# Tuning a nanobody against a bacterial histidine kinase domain protein

The target is a bacterial signal transduction histidine kinase dimerisation/phosphoacceptor domain-containing protein.

Target sequence, possibly a single domain: MGTPSEPVSLSADQIGELNRQLSNMRHDINNHLSLIMAAVELIRYKPQMGERMMVTLAEQPPKISEALRKFSVEFEGALRITRS

Starting nanobody, numbered sequentially along the chain: QVQLVESGGGLVQAGGSLRLSCAASGFTGDIYQDHWYRQAPGKEREWVAAISKLAGSIHYADSVKGRFTISRDNAKNTVYLQMNSLKPEDTAVYYCNVIALDDDGHLRAYWGQGTQVTVSS

Backbone model:
Amino acid sequence: MGTPSEPVSLSADQIGELNRQLSNMRHDINNHLSLIMAAVELIRYKPQMGERMMVTLAEQPPKISEALRKFSVEFEGALRITRS
Amino acid sequence: QVQLVESGGGLVQAGGSLRLSCAASGFTGDIYQDHWYRQAPGKEREWVAAISKLAGSIHYADSVKGRFTISRDNAKNTVYLQMNSLKPEDTAVYYCNVIALDDDGHLRAYWGQGTQVTVSS
Repeated sequence: MGTPSEPVSLSADQIGELNRQLSNMRHDINNHLSLIMAAVELIRYKPQMGERMMVTLAEQPPKISEALRKFSVEFEGALRITRS
Repeated sequence: QVQLVESGGGLVQAGGSLRLSCAASGFTGDIYQDHWYRQAPGKEREWVAAISKLAGSIHYADSVKGRFTISRDNAKNTVYLQMNSLKPEDTAVYYCNVIALDDDGHLRAYWGQGTQVTVSS
């Protein structure tokens, strides 16, 4: 991960937009974590649903990774950071 | 058709109490977890409390432990948040969040519209 060669100035509007995007990412990740925990409880306490809940579990980590990636793209774009 | 309706918010003096309700309707399957979140102006939405039906467990954020109590009435499909010893810092819109199966058997998170709590000093 590179750093910008010069200081970066962000306007209040640009900072506000980054904060909204960060909030969106946090919300999405928290929802996925909640679904993981609920699926684990269902596997433990209602084993007849186990196959379906294992699918739900497997689906959540890629969605968390995607939420992180989306914010990373916005953050790096706003701060003019070039990935190496 | 699925609805979560929060109620019980209002204006209260510091040190006072309020009881929030979240009535769930339109769910065809079981509700497995109930949560309360809150969002103060200009701040992130913050988790407050959780109750899990299957685990029989209750959890609280450190900032509210000892002051808030979450409970559930399964017959009414309603979750409650009893808020005691309220502080101005508790001022926020409080949101109900429910984890349940949808009609296709997929696990989903559902949110209510929120109810305003204002604690005056």

Every structure and outcome here is a computed view of the interface, and none is a laboratory measurement.

## 1. Binder position 55

Is proline in place of Ala55, in the binder's CDR2 loop, likely to harm binding?

Result: Yes, it is predicted to be harmful. Ala55 only grazes the target's Glu41 and Tyr45, yet with proline the nanobody cannot be placed reliably. The ring may crowd this spot or strain the loop. The starting design remains the parent sequence, on which the next variant is built.

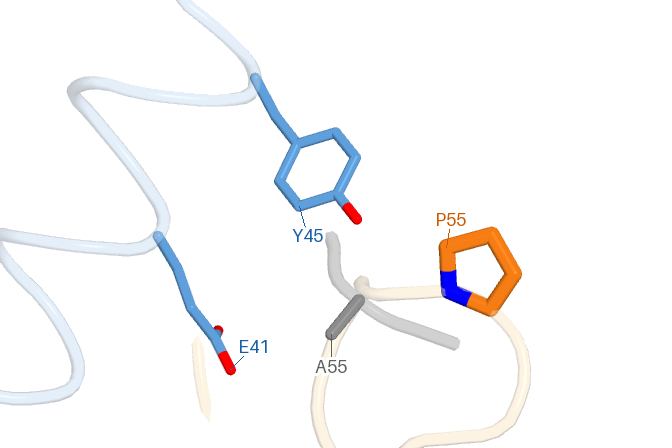
Proline in place of Ala55, overlaid on the parent's pose near target Glu41 and Tyr45, with the old side chain gray, the new one orange and target residues blue. The close-ups each come from a single predicted structure, whose polar contacts are dashed; the text goes by what most predictions agree on, which may be fewer bonds.

## 2. Binder position 52

What is phenylalanine in place of Ser52, in CDR2, likely to do to binding?

Result: Next to nothing, by prediction. Serine's hydrogen bond to target Glu41 gives way to packing against the same residue, and the binder's Ala55 backbone gains a bond to it. Binder Arg45 and Ala109 reach target Asn30 and Leu35 respectively, while binder Ile99 leaves Leu35. These exchanges may cancel out. Ser52 stays.

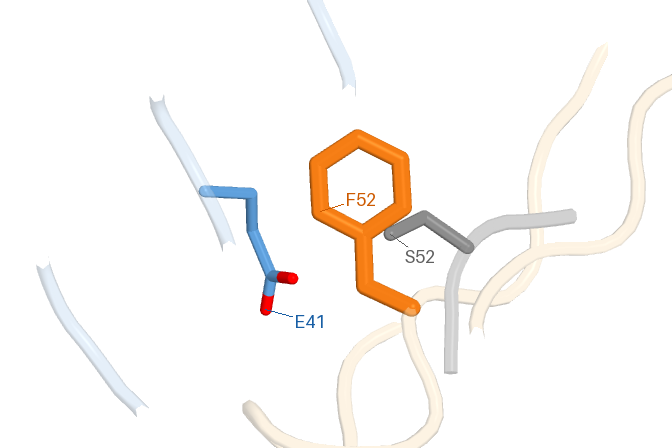
Phenylalanine in place of Ser52, beside target Glu41.

## 3. Binder positions 32 and 54

What is the predicted effect of histidine in place of Tyr32 (CDR1) together with isoleucine in place of Leu54 (CDR2)?

Result: Neutral. Tyr32 rests against target Leu42, whereas the smaller, more polar histidine finds no lasting partner. Ile54 keeps target Leu42 but trades Tyr45 for Lys46, and binder Ala109 picks up target Leu35. Neither mutation is kept.

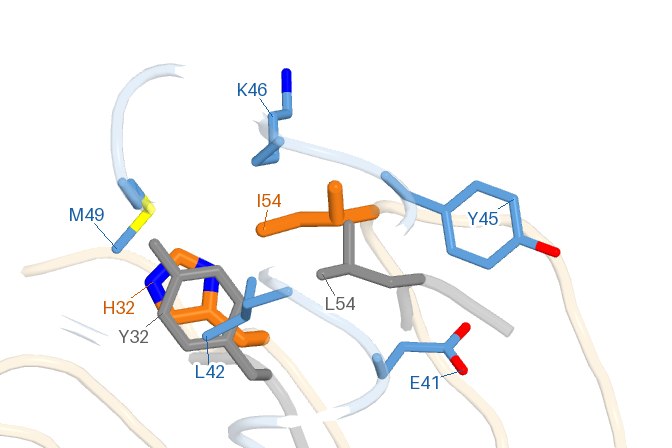
Histidine in place of Tyr32 and isoleucine in place of Leu54, near target Leu42, Tyr45 and Lys46.

## 4. Binder position 99

How does leucine in place of Ile99, in CDR3, alter the way the binder recognises the target?

Result: Predicted recognition improves. Isoleucine lies against target Leu35 and Ala38, and leucine against Ser34 and Ala38. Moving the side chain's branch away from the backbone may suit the helix surface, though the contacts alone do not explain the gain. Leu99 enters the parent sequence.

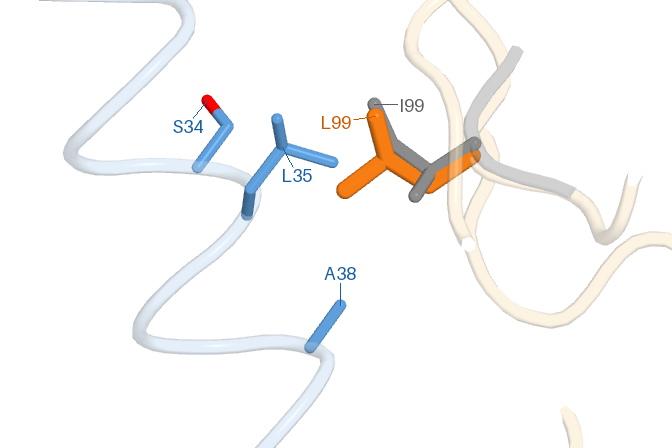
Leucine in place of Ile99, with target Ser34, Leu35 and Ala38.

## 5. Binder position 107

How does a variant with phenylalanine in place of Leu107, in CDR3, bind compared with the parent sequence?

Result: It is predicted to bind far more weakly. Leu107 nestles into a hydrophobic patch formed by target Leu35, Ala38, Ala39, Leu42 and Met53. With phenylalanine, no convincing complex emerges. The ring is also hydrophobic, so its bulk or flat shape is the probable obstacle. Leucine stays.

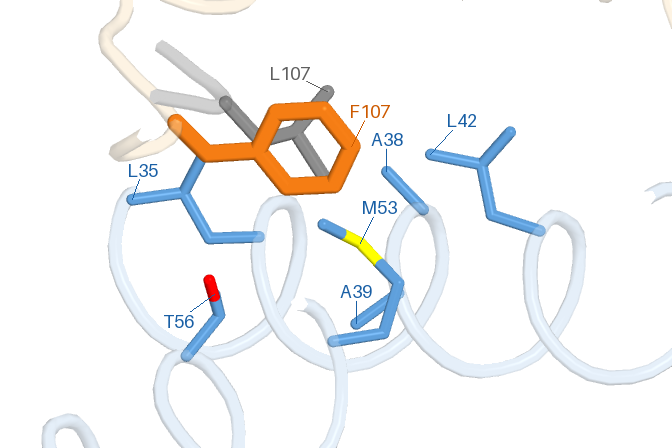
Phenylalanine in place of Leu107, among target Leu35, Ala38, Ala39, Leu42 and Met53.

## 6. Binder positions 33 and 54

Does a variant with lysine in place of Gln33 (CDR1) and phenylalanine in place of Leu54 bind less well than the parent sequence?

Result: No, it is expected to bind about as well. Gln33 touches target Ala38 and hydrogen-bonds to Glu41. Lysine only brushes them, despite a charge that complements glutamate. Phe54 covers target Leu42, Tyr45 and Lys46 just as leucine does, while binder Leu99 loses Ala38. The parent sequence stands.

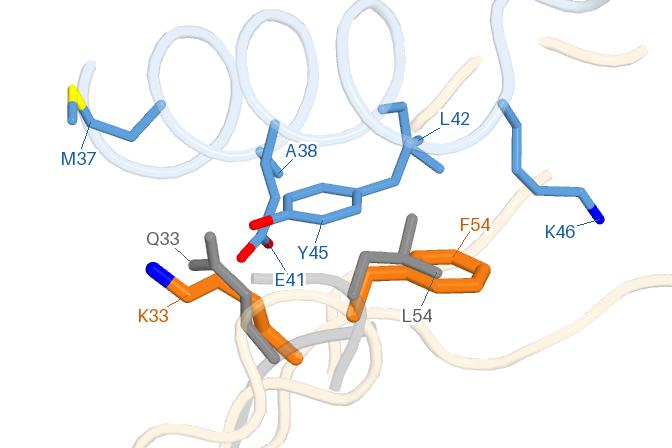
Lysine in place of Gln33 and phenylalanine in place of Leu54, near target Ala38, Glu41, Leu42, Tyr45 and Lys46.

## 7. Binder position 55

Is asparagine in place of Ala55 likely to harm binding?

Result: Yes, predicted binding suffers. In the current parent, alanine sits against target Glu41 and Tyr45, while asparagine leaves the binding arrangement uncertain. As with proline, there may be too little room for more than a methyl group. Ala55 is retained.

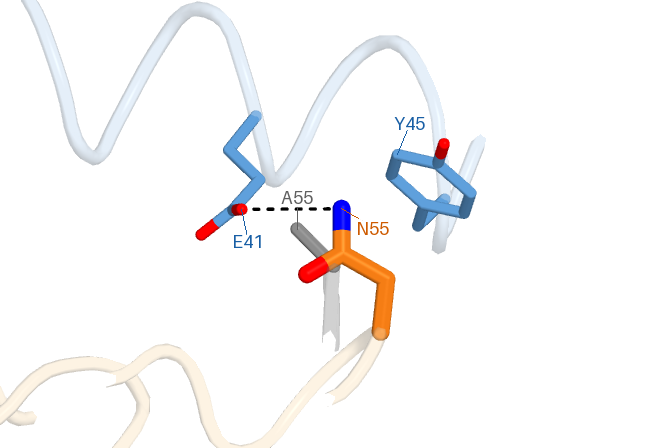
Asparagine in place of Ala55, beside target Glu41 and Tyr45.

## 8. Binder position 109

What is asparagine in place of Ala109, in CDR3, likely to do to binding?

Result: Enhance it, according to the prediction. Alanine simply touches target Asn31. Asparagine keeps that contact and adds a hydrogen bond to the Asn31 backbone. A methyl group cannot form such a bond, which plausibly accounts for the gain. Asn109 is carried forward alongside Leu99.

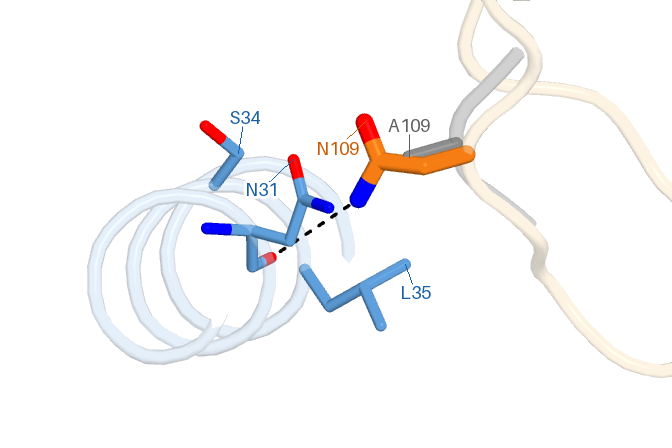
Asparagine in place of Ala109, with target Asn31, Ser34 and Leu35.

## 9. Binder position 53

What is the computed effect on binding of leucine in place of Lys53, in CDR2?

Result: Neutral. Neither side chain engages the target consistently, which may be why removing the charge matters little. Nearby, binder Leu54 gains contact with target Glu41, binder Tyr32 loses a hydrogen bond to target Lys46, and binder Gln33 leaves target Ala38. Lys53 stays.

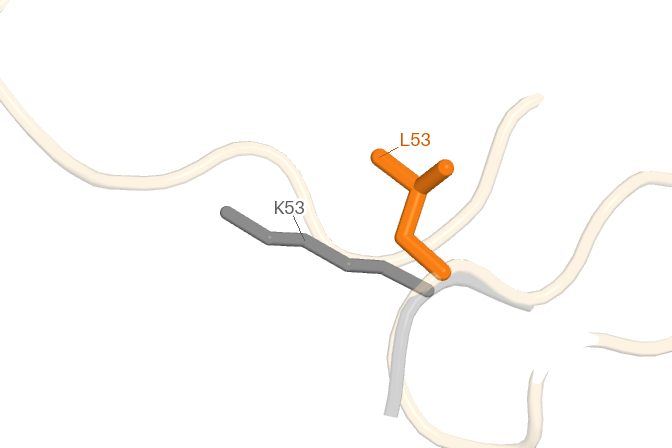
Leucine in place of Lys53, with no target residue near enough to show.

## 10. Binder positions 52 and 99

How do arginine in place of Ser52 and isoleucine in place of Leu99 together alter recognition?

Result: Modelled recognition improves. Arg52 lies against target Glu41, replacing serine's hydrogen bond. Their opposite charges may help, although no salt bridge appears. Ile99 keeps target Ser34 and Ala38 but drops Leu35, which leucine touches in this parent.

Binder Asn109 now reaches that Leu35 and hydrogen-bonds to target Ser34. Meanwhile, binder Tyr32 loses its bond to target Lys46, and binder Gln33 its contact with Ala38. Both mutations are carried forward, undoing the earlier change at position 99, and neither can be credited alone.

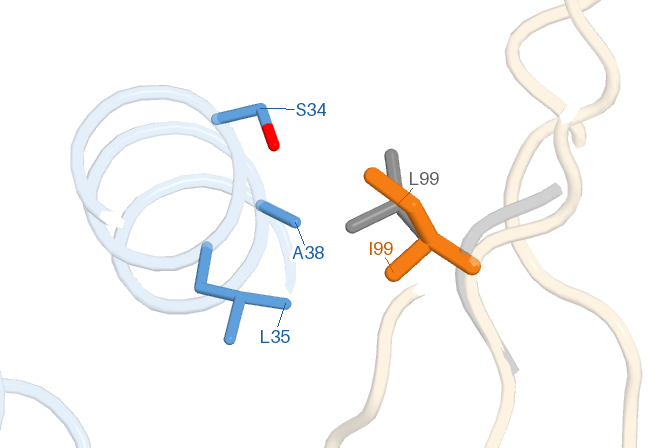
Isoleucine in place of Leu99, with target Ser34, Leu35 and Ala38.

## 11. Binder position 54

How does a variant with valine in place of Leu54 bind compared with the parent sequence?

Result: It is predicted to bind much as the parent does. The shorter side chain still meets target Leu42, Tyr45 and Lys46, and adds Glu41. Binder Tyr32 and Ala55 gain target Met49 and Glu41 respectively. Extra contacts do not always make a better design, and Leu54 remains.

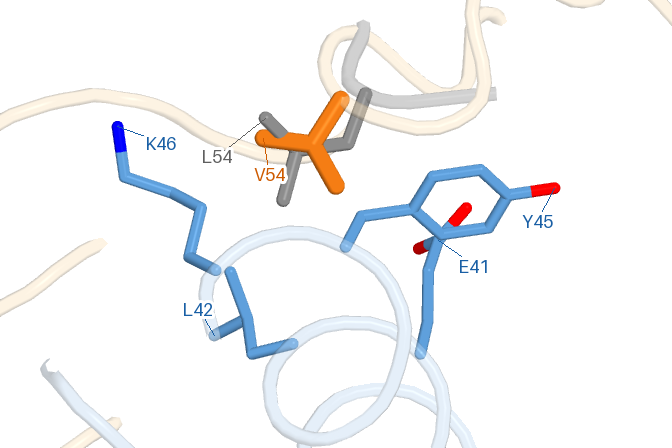
Valine in place of Leu54, near target Glu41, Leu42, Tyr45 and Lys46.

## 12. Binder position 105

Does a variant with serine in place of Gly105, in CDR3, bind less well than the parent sequence?

Result: No, computed binding is about equal. Both residues merely skim the target's Arg52, so the added hydroxyl seems to find little to do at this edge of the interface. Gly105 is kept.

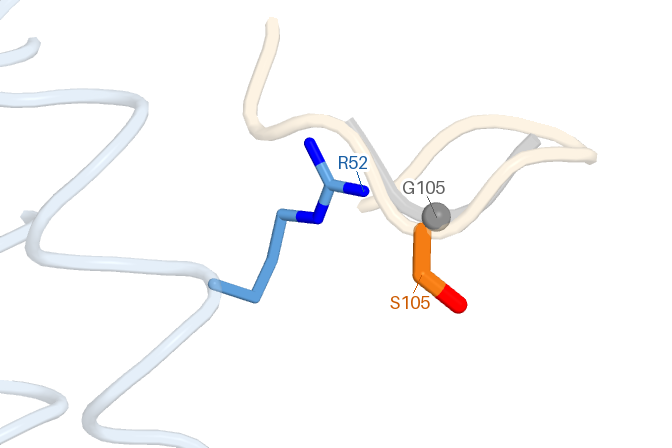
Serine in place of Gly105, near the target's Arg52.

## 13. Binder position 33

Is arginine in place of Gln33 likely to harm binding?

Result: No, it is predicted to be neutral. The hydrogen bond to target Glu41 becomes a salt bridge, and the longer side chain reaches target Met37, while binder Leu54 loses target Lys46. The cost of stripping water from charged groups may offset the new attraction. Gln33 stays.

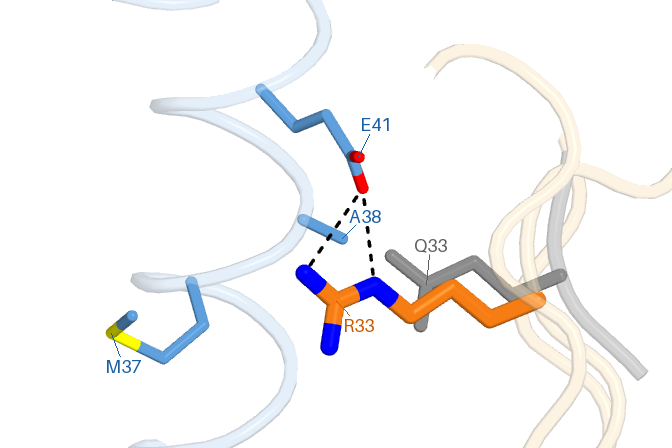
Arginine in place of Gln33, with target Met37, Ala38 and Glu41.

## 14. Binder position 32

What is phenylalanine in place of Tyr32 likely to do to binding?

Result: Little or no change is expected. Without its hydroxyl, the ring keeps target Leu42 but loses Lys46. Elsewhere, binder His106 settles against the target's Arg52 and hydrogen-bonds to it. The hydroxyl appears dispensable, but the parent sequence keeps tyrosine.

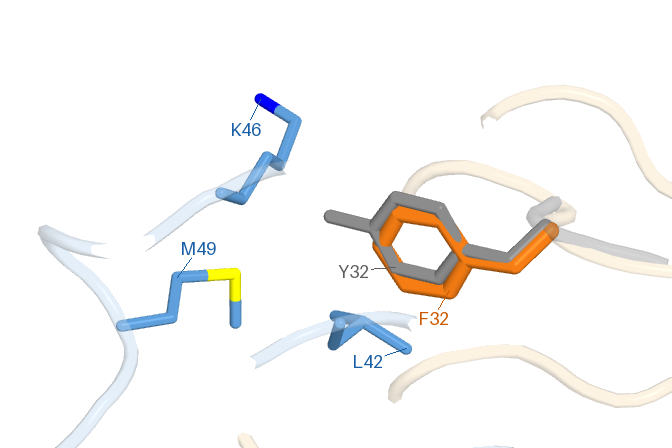
Phenylalanine in place of Tyr32, near target Leu42, Lys46 and Met49.

## 15. Binder positions 52 and 54

Briefly, what is the predicted effect of glycine in place of the binder's Arg52 together with isoleucine in place of Leu54?

Result: Strongly negative. In the parent, Arg52 meets target Glu41, and Leu54 covers target Leu42, Tyr45 and Lys46. The variant has no dependable placement. Glycine is the likelier culprit, since it removes a side chain and can loosen a loop, and isoleucine is tolerated in variant 3. This pair cannot separate the two effects, however. Both mutations are discarded.

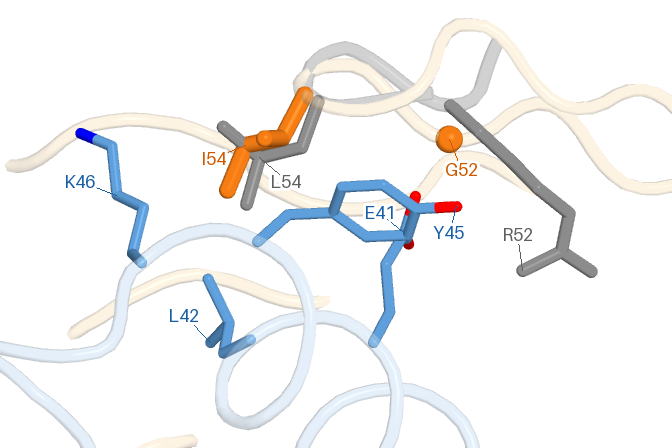
Glycine in place of binder Arg52 and isoleucine in place of Leu54, near target Glu41, Leu42, Tyr45 and Lys46.

## 16. Binder position 107

How does arginine in place of Leu107 alter recognition?

Result: Predicted recognition worsens sharply. Leucine rests on target Ala38, Ala39 and Leu42, whereas arginine yields no trustworthy bound structure. A long, charged side chain probably suits this nonpolar patch poorly and, like phenylalanine, may be too large. Leu107 remains.

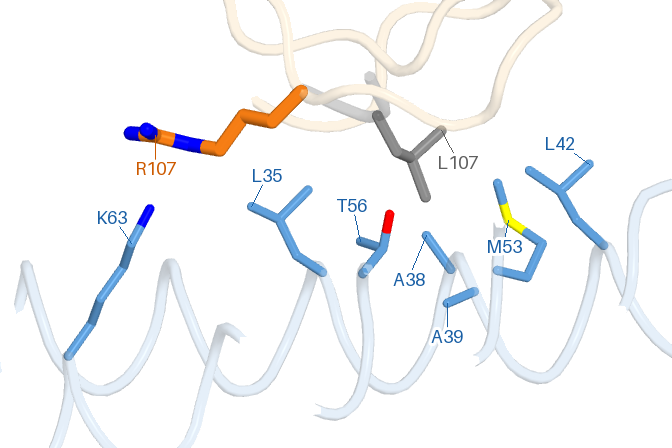
Arginine in place of Leu107, among target Leu35, Ala38, Ala39, Leu42 and Met53.

## 17. Binder position 101

How does a variant with isoleucine in place of Leu101, in CDR3, bind compared with the parent sequence?

Result: Its modelled binding is about the same. Both isomers lean on target Met49, whose flexible side chain may accommodate either shape. Binder Asn109 loses its hydrogen bond to target Ser34 at no evident cost. Leu101 is retained.

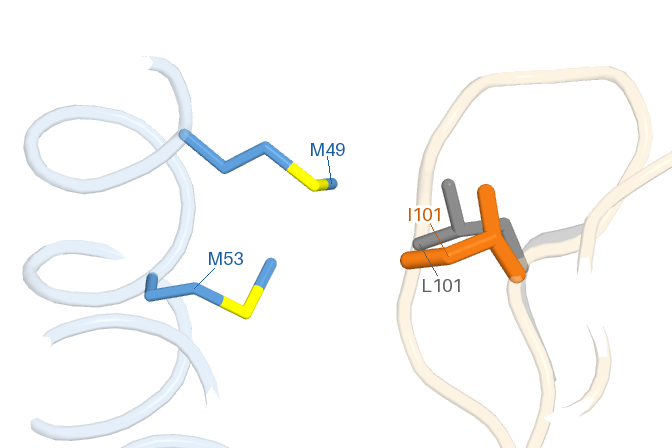
Isoleucine in place of Leu101, beside target Met49 and Met53.

## 18. Binder position 55

Does a variant with glycine in place of Ala55 bind less well than the parent sequence?

Result: No, it is predicted to bind about as well. Alanine presses against target Tyr45, which glycine hardly reaches. Given the results with proline and asparagine, staying small seems to matter more here than making that contact. Ala55 stays.

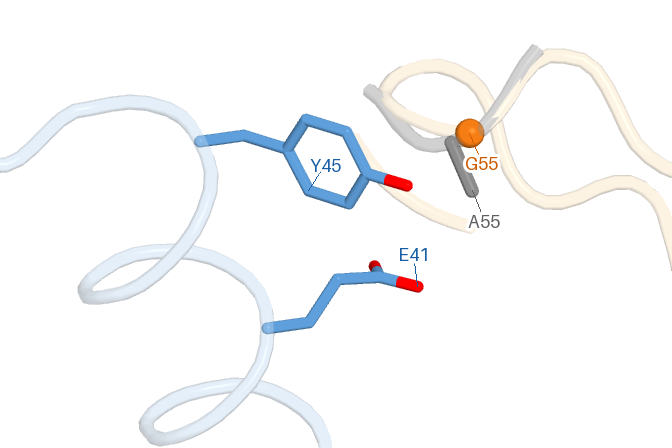
Glycine in place of Ala55, beside target Glu41 and Tyr45.

## What the target asks of a binder

The best design overall is variant 10, which differs from the start by arginine in place of Ser52 and asparagine in place of Ala109. It is predicted to be far better than the starting nanobody, although confidence in its modelled interface is only moderate.

Final sequence: QVQLVESGGGLVQAGGSLRLSCAASGFTGDIYQDHWYRQAPGKEREWVAAIRKLAGSIHYADSVKGRFTISRDNAKNTVYLQMNSLKPEDTAVYYCNVIALDDDGHLRNYWGQGTQVTVSS

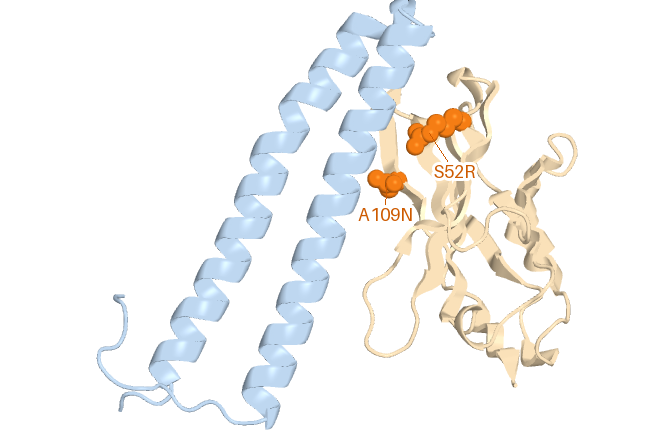
The whole final complex, with the target pale blue, the binder pale orange and the changed side chains, Arg52 and Asn109, as orange spheres.

The predictions favor aliphatic CDR3 side chains against the target's helical surface. Leucine at binder position 107, over target Ala38, Ala39 and Leu42, is the clearest preference. Leucine or isoleucine serves at 101 against target Met49. Both also serve at 99 against target Ser34 and Ala38, where leucine does better as a lone change but the best design carries isoleucine.

They also favor polar partners around that patch: asparagine at 109 for target Asn31 and Ser34, and a hydrogen-bond donor such as glutamine or arginine at 33 for target Glu41. Arginine at 52 meets Glu41 too, though its benefit appears only in a paired change. In the binder's framework, Glu44 forms a salt bridge with target Arg26, and Trp111 meets target His27 and Asn31, but neither is tested by mutation.

Near target Leu42, Tyr45 and Lys46, the predictions allow either tyrosine or phenylalanine at 32 and several hydrophobic shapes at 54, while favoring alanine or glycine at 55. They disfavor proline or asparagine at 55, phenylalanine or arginine at 107, and glycine at 52 combined with isoleucine at 54.